The target is a YdhG-like domain-containing protein from Algoriphagus.

Target sequence: MSEIKTKATTDSVEDFLNTIEHPGRKADGLKLLQLFIEVTGEEPVMWGPSIIGFGKYNYKYPSGKEMEWFPVGFSPRKQSISIYVMLEKKDLEPFLAKLGKHKKSKGCIYINKMSDVDEEIFRKMIHTSIHLIQSKKQ

Starting nanobody, numbered sequentially along the chain: EVQLVESGGGLVQPGGSLTLSCAASGFTVSDYFMAWYRQAPGKKRELVAAILPKGITVYMDSVKGRFTISRDNAKNSVYLQMNSLRAEDTAVYYCARFERGKPGANSWGQGTLVTVSS

Predicted complex (target, then binder):
């Protein structure tokens, strides 16, 4: 679950990716950008200072307040790459069993580099997440 | 009304070049994520190249170094320069606009046929 403070911005995804100093992390950031675009068909949007999100989901709290949310995304960080999916444990576990090297935390998946994971499984995980979120909007 | 009109397709020999054009109306191309897709007979439509609002480009691996996506804001148009064409590049090429909050590119042109044959 994204933090309640994280909001969509008009900040440039392109400028953010260009700030990445480590060549391998930058290359993975660009690979993930292409992969998420291909799988989701959504434009990339900066959420907060470092999350690149794909898709948009609006819902209302009981108070009547509306919140924007992103169903899938990634964030290249110093120590790892954070991968965001909105899948419940039962739907997520079959993908994680085959994904390759990762760490799971509440709210996201951490990977060191894209070469550590099975790209086909990764693509299916992202695809499943965005389709489940879009069907719930009905 | 949003319209995308592709042109520039045709018959070309292997090793040749073509420039595809996509004239857009009803929106400003530099505000949107724009892409070229292609579909060969019996195959799924596939991403060829895309250009983000600030100019980052992405390409499928098989066209890197041969194809270049660009745009001209004064003409509200997107281009695909195709060099060193191969028989496997034969396809109908579509210009596409991505729309926020919907799966897939959801504004498409009618397509322009590129045939690479000797």
């Amino acid at each position: 679950m994204s933090e309640i403070k994280t909001k969509a911005t008009t900040d440039s995804v392109e400028d953010f990716l260009n700030t990445i100093e480590h060549p391998g992390r930058k290359a993975d950031g660009l690979k993930l950008l292409q992969l998420f675009i291909e799988v989701t068909g959504e434009e990339p949007v900066m959420w907060g200072p470092s999350i690149i999100g794909f898709g948009k989901y609006n819902y209302k709290y009981p108070s009547g307040k509306e919140m924007e949310w992103f169903p899938v995304g990634f964030s290249p960080r110093k120590q790892s790459i954070s991968i965001y999916v909105m899948l419940e444990k039962k739907d997520l576990e079959p993908f994680l069993a085959k994904l390759g090297k990762h760490k799971k935390s509440k709210g996201c998946i951490y990977i060191n580099k894209m070469s550590d994971v099975d790209e086909e499984i990764f693509r299916k995980m992202i695809h499943t997440s965005i389709h489940l979120i879009q069907s719930k909007k009905q | 009304e949003v319209q995308l009109v592709e042109s520039g397709g045709g018959l070309v020999q292997p090793g040749g070049s073509l420039t595809l054009s996509c004239a857009a109306s009803g929106f400003t191309v530099s505000d949107y994520f724009m892409a070229w897709y292609r579909q060969a007979p019996g195959k799924k439509r596939e991403l060829v190249a895309a250009i983000l609002p600030k100019g980052i480009t992405v390409y499928m691996d098989s066209v890197k170094g041969r194809f270049t996506i660009s745009r001209d804001n004064a003409k509200n148009s997107v281009y695909l320069q195709m060099n060193s064409l191969r028989a496997e590049d034969t396809a109908v090429y579509y210009c596409a606009r991505f729309e926020r909050g919907k799966p897939g590119a959801n504004s498409w042109g009618q397509g322009t046929l590129v045939t690479v044959s000797s």

All structures and binding outcomes described here are computed predictions, not measurements.

The first design makes the replacement Gly104Asn in CDR3, where the glycine grazes target Gly41. Predicted affinity is retained, and the starting nanobody remains the incumbent. The pose shifts, leaving Asn104 near target Glu38. Binder Tyr37 gains a hydrogen bond to Glu38 while CDR2 loses some packing, changes that may offset each other.

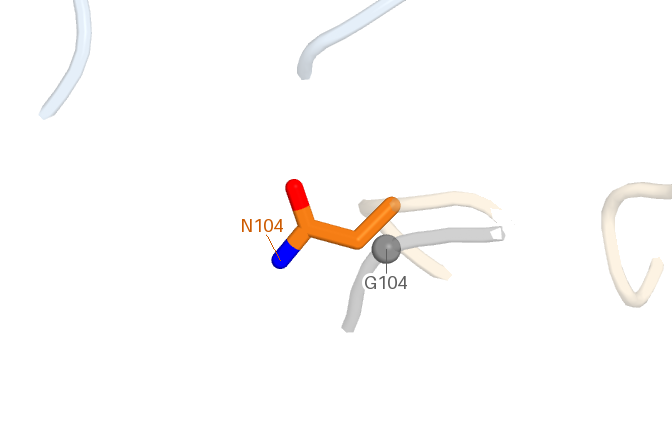
Gly104Asn, with the old residue gray and the new orange; target residues, blue in close-ups, are too distant to appear. Here and below, any dashes link polar atoms that lie close in one sampled model; the text goes by what most predictions agree on, which may be fewer bonds.

Ile56Phe and Val58Asp alter CDR2, where Ile56 rests against target Glu14 and forms a backbone hydrogen bond to it, and Val58 brushes target Gln34. With both in place, predicted binding is far weaker than for the incumbent. No reliable pose emerges. Added bulk or a poorly accommodated charge could be responsible.

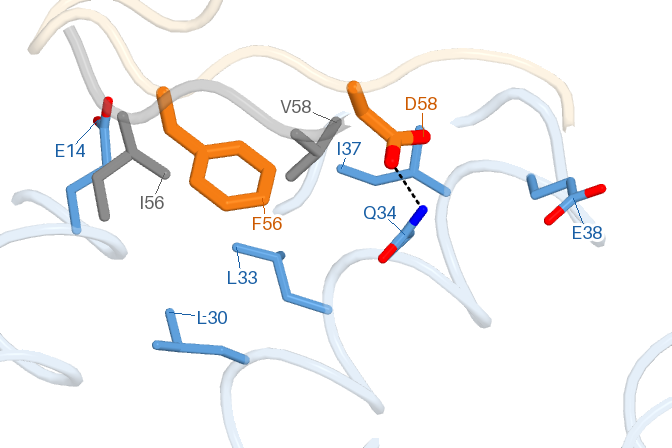
Ile56Phe and Val58Asp with target Glu14, Leu30, Leu33 and Gln34.

Pro103Gly replaces a CDR3 proline in light contact with target Gly41 and Glu42. The computed consequence is greatly strengthened binding, and this design becomes the incumbent. Gly103 only skims Glu42, and binder Lys64 approaches the like-charged target Lys31, so contacts do not explain the gain. Glycine may permit a loop conformation that proline forbids.

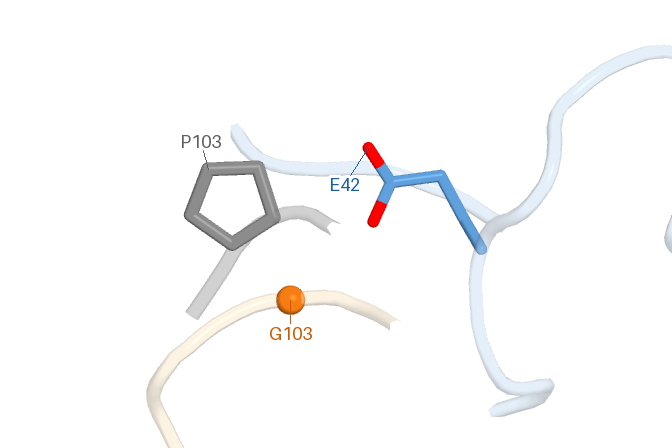
Pro103Gly beside target Glu42.

Leu52Asn changes a CDR2 residue lying against target Glu14, and Glu99Arg a CDR3 residue at the fringe of target Glu43. The model suggests that the pair leaves affinity much lower than before. The binder cannot be placed with confidence, perhaps because position 52 loses nonpolar surface, although the charge reversal may also contribute.

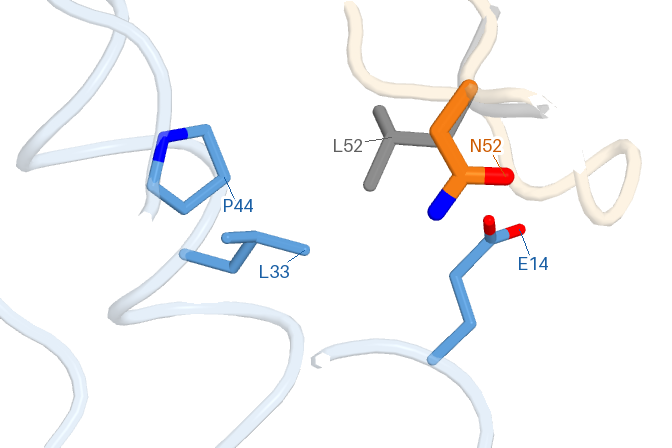
Leu52Asn with target Glu14, Leu33 and Pro44.

Leu52Val shortens the same neighbor of target Glu14, while Arg100Pro removes a slight CDR3 contact with target Glu43. On this prediction, the replacements would make binding far weaker. The pose is again uncertain. Valine may not reach the target, or proline may distort CDR3.

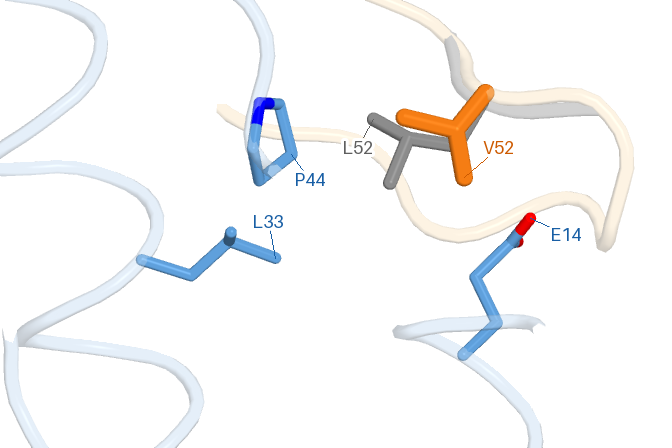
Leu52Val with target Glu14, Leu33 and Pro44.

Phe33Leu and Leu52Phe exchange side chains between CDR1 and CDR2. In the incumbent, Phe33 lies on target Ile37, Glu43 and Pro44, and Leu52 on target Glu14. Predicted affinity is much improved, and both replacements are carried forward. Binder Leu33 only brushes Glu43 and Pro44, whereas Phe52 spans target Glu14, Leu33, Ile37 and Pro44, a largely hydrophobic patch. Binder Gly103 gains a backbone-to-backbone hydrogen bond with Glu43. The exchange may seat the loops better, but this design alone cannot apportion the credit.

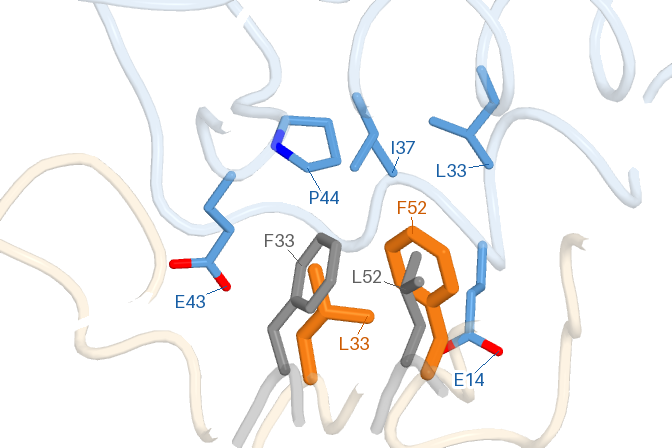
Phe33Leu and Leu52Phe with target Glu14, Leu33, Ile37, Glu43 and Pro44.

Arg100His replaces a CDR3 arginine that now forms a salt bridge with target Glu43. With histidine in place, modelled binding is about the same, and the incumbent stands. His100 makes only glancing contact with target Thr10 and Glu43, suggesting that the salt bridge is dispensable.

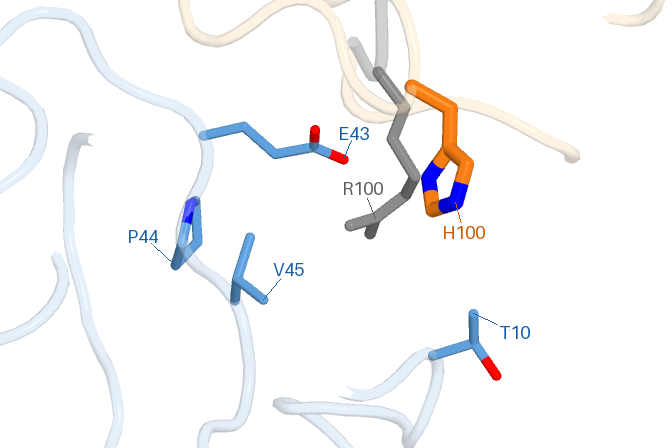
Arg100His with target Thr10, Glu43, Pro44 and Val45.

Phe52Leu restores the original CDR2 residue where the ring covers target Glu14, Leu33, Ile37 and Pro44. The predicted consequence is preserved binding, and the incumbent keeps Phe52. Leu52 reaches only Glu14, but binder Leu33 settles onto Pro44 and binder Phe98 onto target Gly41. Since the advantage survives without the ring, Phe33Leu probably supplies most of the earlier gain.

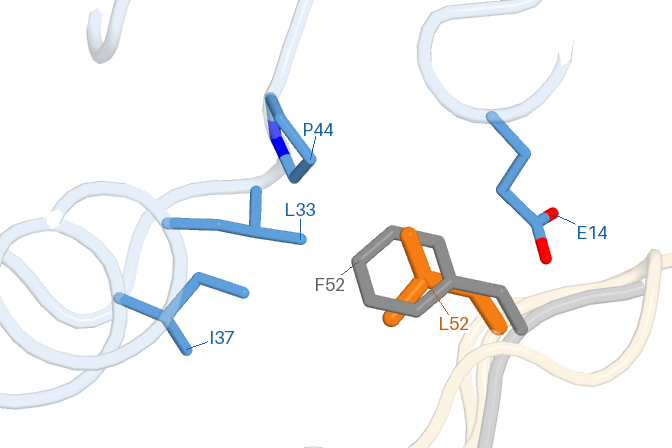
Phe52Leu with target Glu14, Leu33, Ile37 and Pro44.

Leu33Tyr in CDR1 accompanies Ala105Pro in CDR3. The leucine lightly touches target Glu43 and Pro44, and the alanine target Gly41. The model suggests that they leave affinity lower than before. Yet Tyr33 presses against Glu43 and Pro44, binder Gly101 adds a backbone hydrogen bond to Glu43, and Pro105 still grazes Gly41. Aromatic bulk at position 33 or a stiffened CDR3 may cost more than these contacts return.

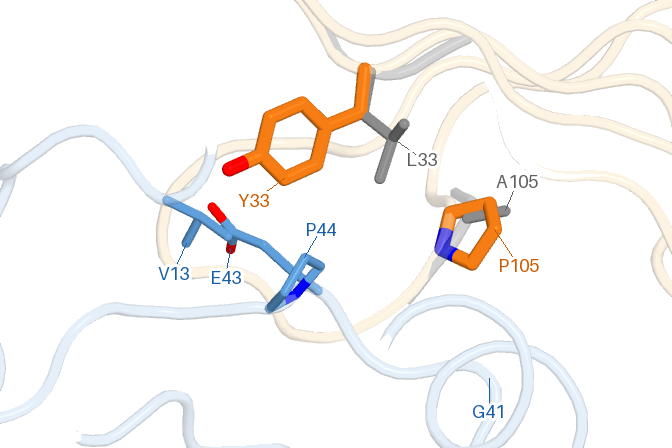
Leu33Tyr and Ala105Pro with target Val13, Gly41, Glu43 and Pro44.

Leu33Ile and Gly104Val change the same CDR1 leucine and a CDR3 glycine that skims target Gly41, Glu42 and Glu43. On this prediction, they would make binding much weaker. The binder docks differently, with Ile33 against Gly41 and Glu42 and the Val104 backbone hydrogen-bonded to that of target Glu38. Both new side chains branch close to the backbone, and either may crowd the incumbent's arrangement.

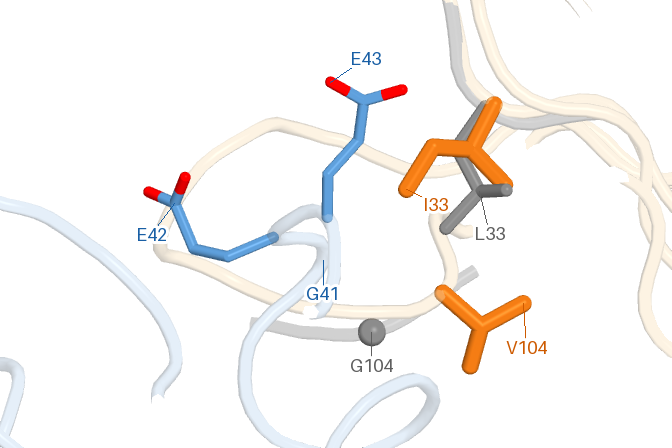
Leu33Ile and Gly104Val with target Gly41, Glu42 and Glu43.

Val58Glu replaces a CDR2 valine now nestled against target Leu33 and Gln34. Predicted affinity is sharply diminished versus the incumbent, with no dependable pose. Burying a carboxylate beside a target leucine is probably costly, which would also fit the earlier design containing Val58Asp.

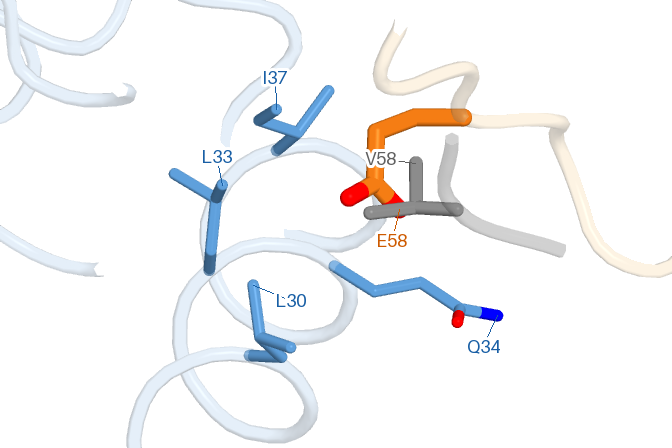
Val58Glu with target Leu30, Leu33, Gln34 and Ile37.

Lys54Val alters a CDR2 lysine that lies along target Glu14 and Asp15, making a backbone hydrogen bond to the former and a salt bridge with the latter. With valine in place, binding is expected to be far weaker. No convincing complex forms in the model. This acidic spot seems to favor a long, positive side chain, and valine offers neither reach nor charge.

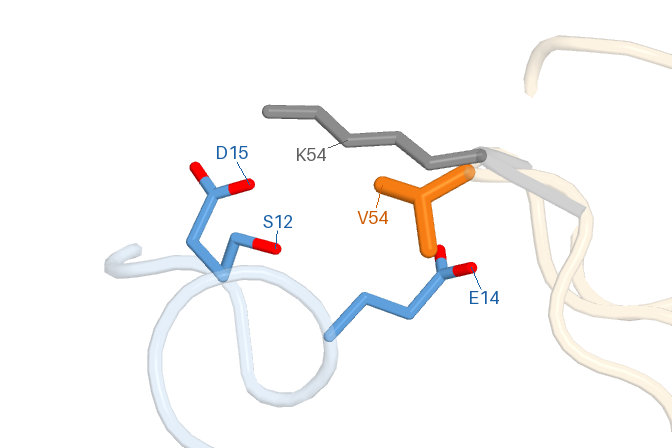
Lys54Val with target Ser12, Glu14 and Asp15.

Gly55Asp and Ile56Arg change CDR2 residues whose backbones hydrogen-bond to target Glu14; Ile56 also leans on Glu14 and target Leu30. The computed consequence is severely weakened binding. In a different pose, Asp55 has no stable partner, while Arg56 forms a salt bridge with target Glu43 and a hydrogen bond to the backbone of target Pro44. Repulsion between Asp55 and Glu14, or loss of the isoleucine, may dislodge the loop.

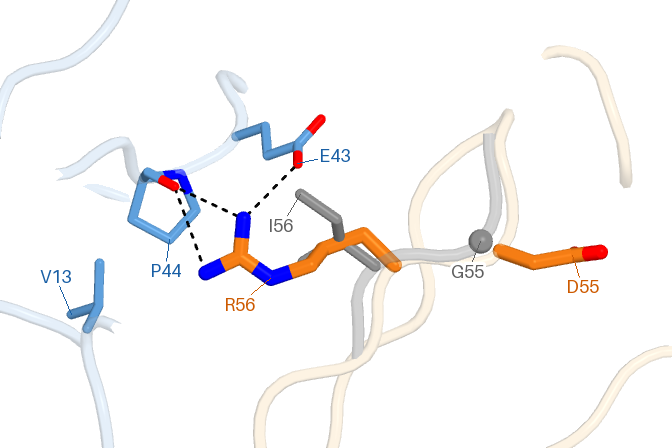
Gly55Asp and Ile56Arg with target Val13, Glu43 and Pro44.

Ile56Ser alone replaces the CDR2 side chain resting on target Glu14 and Leu30. The model suggests that it leaves affinity far lower than before. The pose changes, and Ser56 hydrogen-bonds to target Glu43. Serine could in principle make the same backbone bond as isoleucine, so nonpolar packing probably holds this loop in position.

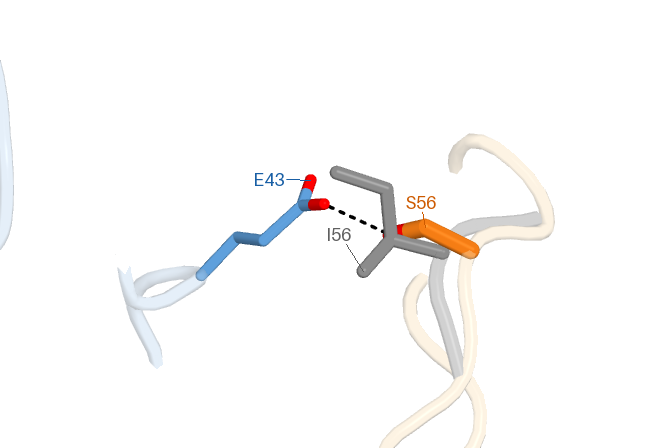
Ile56Ser beside target Glu43.

Ala105Asn changes a CDR3 residue in marginal contact with target Gly41. On this prediction, binding would be little different, and the incumbent is kept. Asn105 finds no lasting contact. Binder Phe98 gains packing against target Ile37, possibly compensating for the lost hydrogen bond between binder Gly103 and target Glu43.

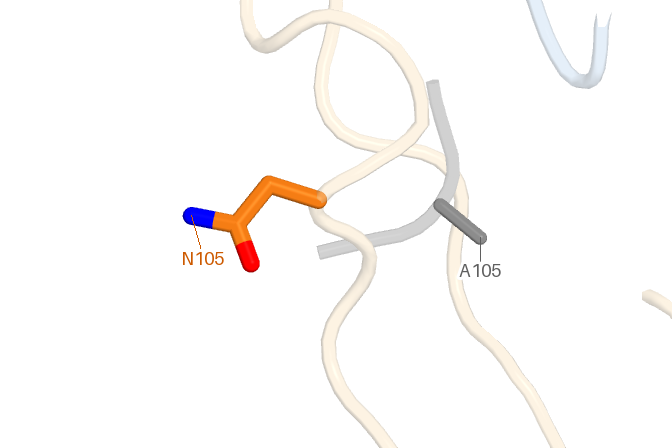
Ala105Asn, with no target residue near enough to be drawn.

Phe98His and Gly103Arg alter CDR3, where Phe98 lies across target Glu42 and Glu43 and Gly103 bonds to the Glu43 backbone. Predicted affinity is greatly diminished. His98 touches the target only lightly, while Arg103 makes a backbone hydrogen bond to Glu42 and rests against it and target Gln134. Binder Arg100 gains contacts with Glu43, but framework Asp61 and Lys64 lose their hydrogen bonds to target Gln34. Reduced aromatic packing or lost glycine flexibility could explain the result.

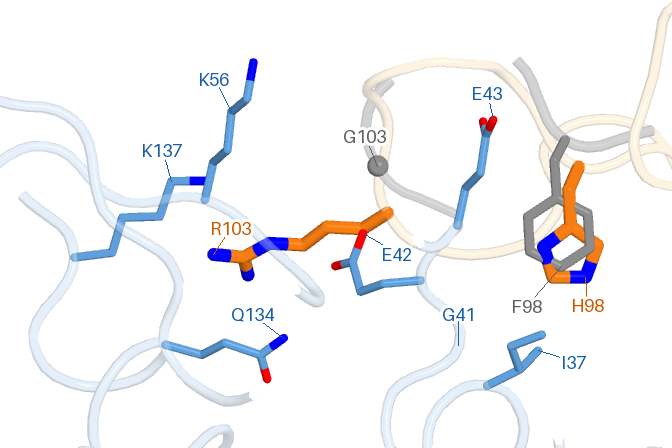
Phe98His and Gly103Arg with target Ile37, Gly41, Glu42, Glu43 and Gln134.

The best design overall carries Phe33Leu, Leu52Phe and Pro103Gly. Its interface is modelled with confidence, and its predicted binding is far stronger than that of the starting nanobody.

Final sequence: EVQLVESGGGLVQPGGSLTLSCAASGFTVSDYLMAWYRQAPGKKRELVAAIFPKGITVYMDSVKGRFTISRDNAKNSVYLQMNSLRAEDTAVYYCARFERGKGGANSWGQGTLVTVSS

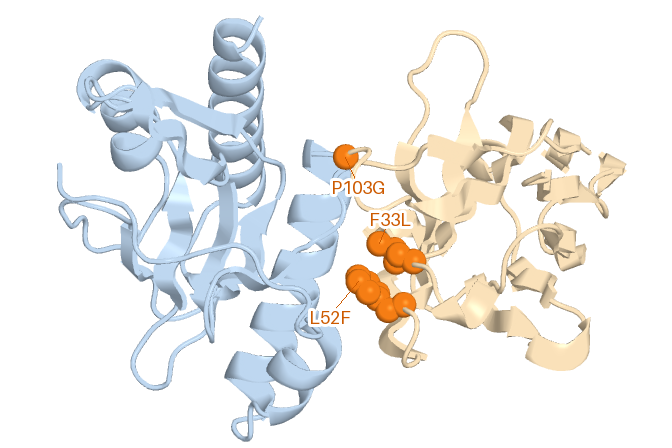
The final complex, with the target pale blue, the binder pale orange and side chains that differ from the start as orange spheres.

Against this target, the predictions favor a CDR2 whose backbone at positions 54 to 56 hydrogen-bonds to target Glu14. Single replacements support lysine at 54, facing target Asp15, and aliphatic side chains at 56 and 58, facing target Leu30 and Leu33 respectively. Binder position 52 accepts leucine or phenylalanine, and binder position 33 appears best served by leucine. In CDR3, glycine is favored over proline at 103, and Phe98 is worth keeping, although its role is not isolated. Histidine at 100 and asparagine at 105 are tolerated. Binder Leu47, Tyr59, Asp61 and Lys64 contact the target helix bearing Gln34 but remain untested.

The predictions disfavor an acid at binder position 58, a small polar residue at 56 and loss of the lysine at 54. Paired replacements also caution, less decisively, against smaller residues at 52, an acid at 55, β-branching at 33 or 104, and new prolines in CDR3. Extra contacts with the target's Glu42–Glu43 loop are not enough on their own to improve predicted binding.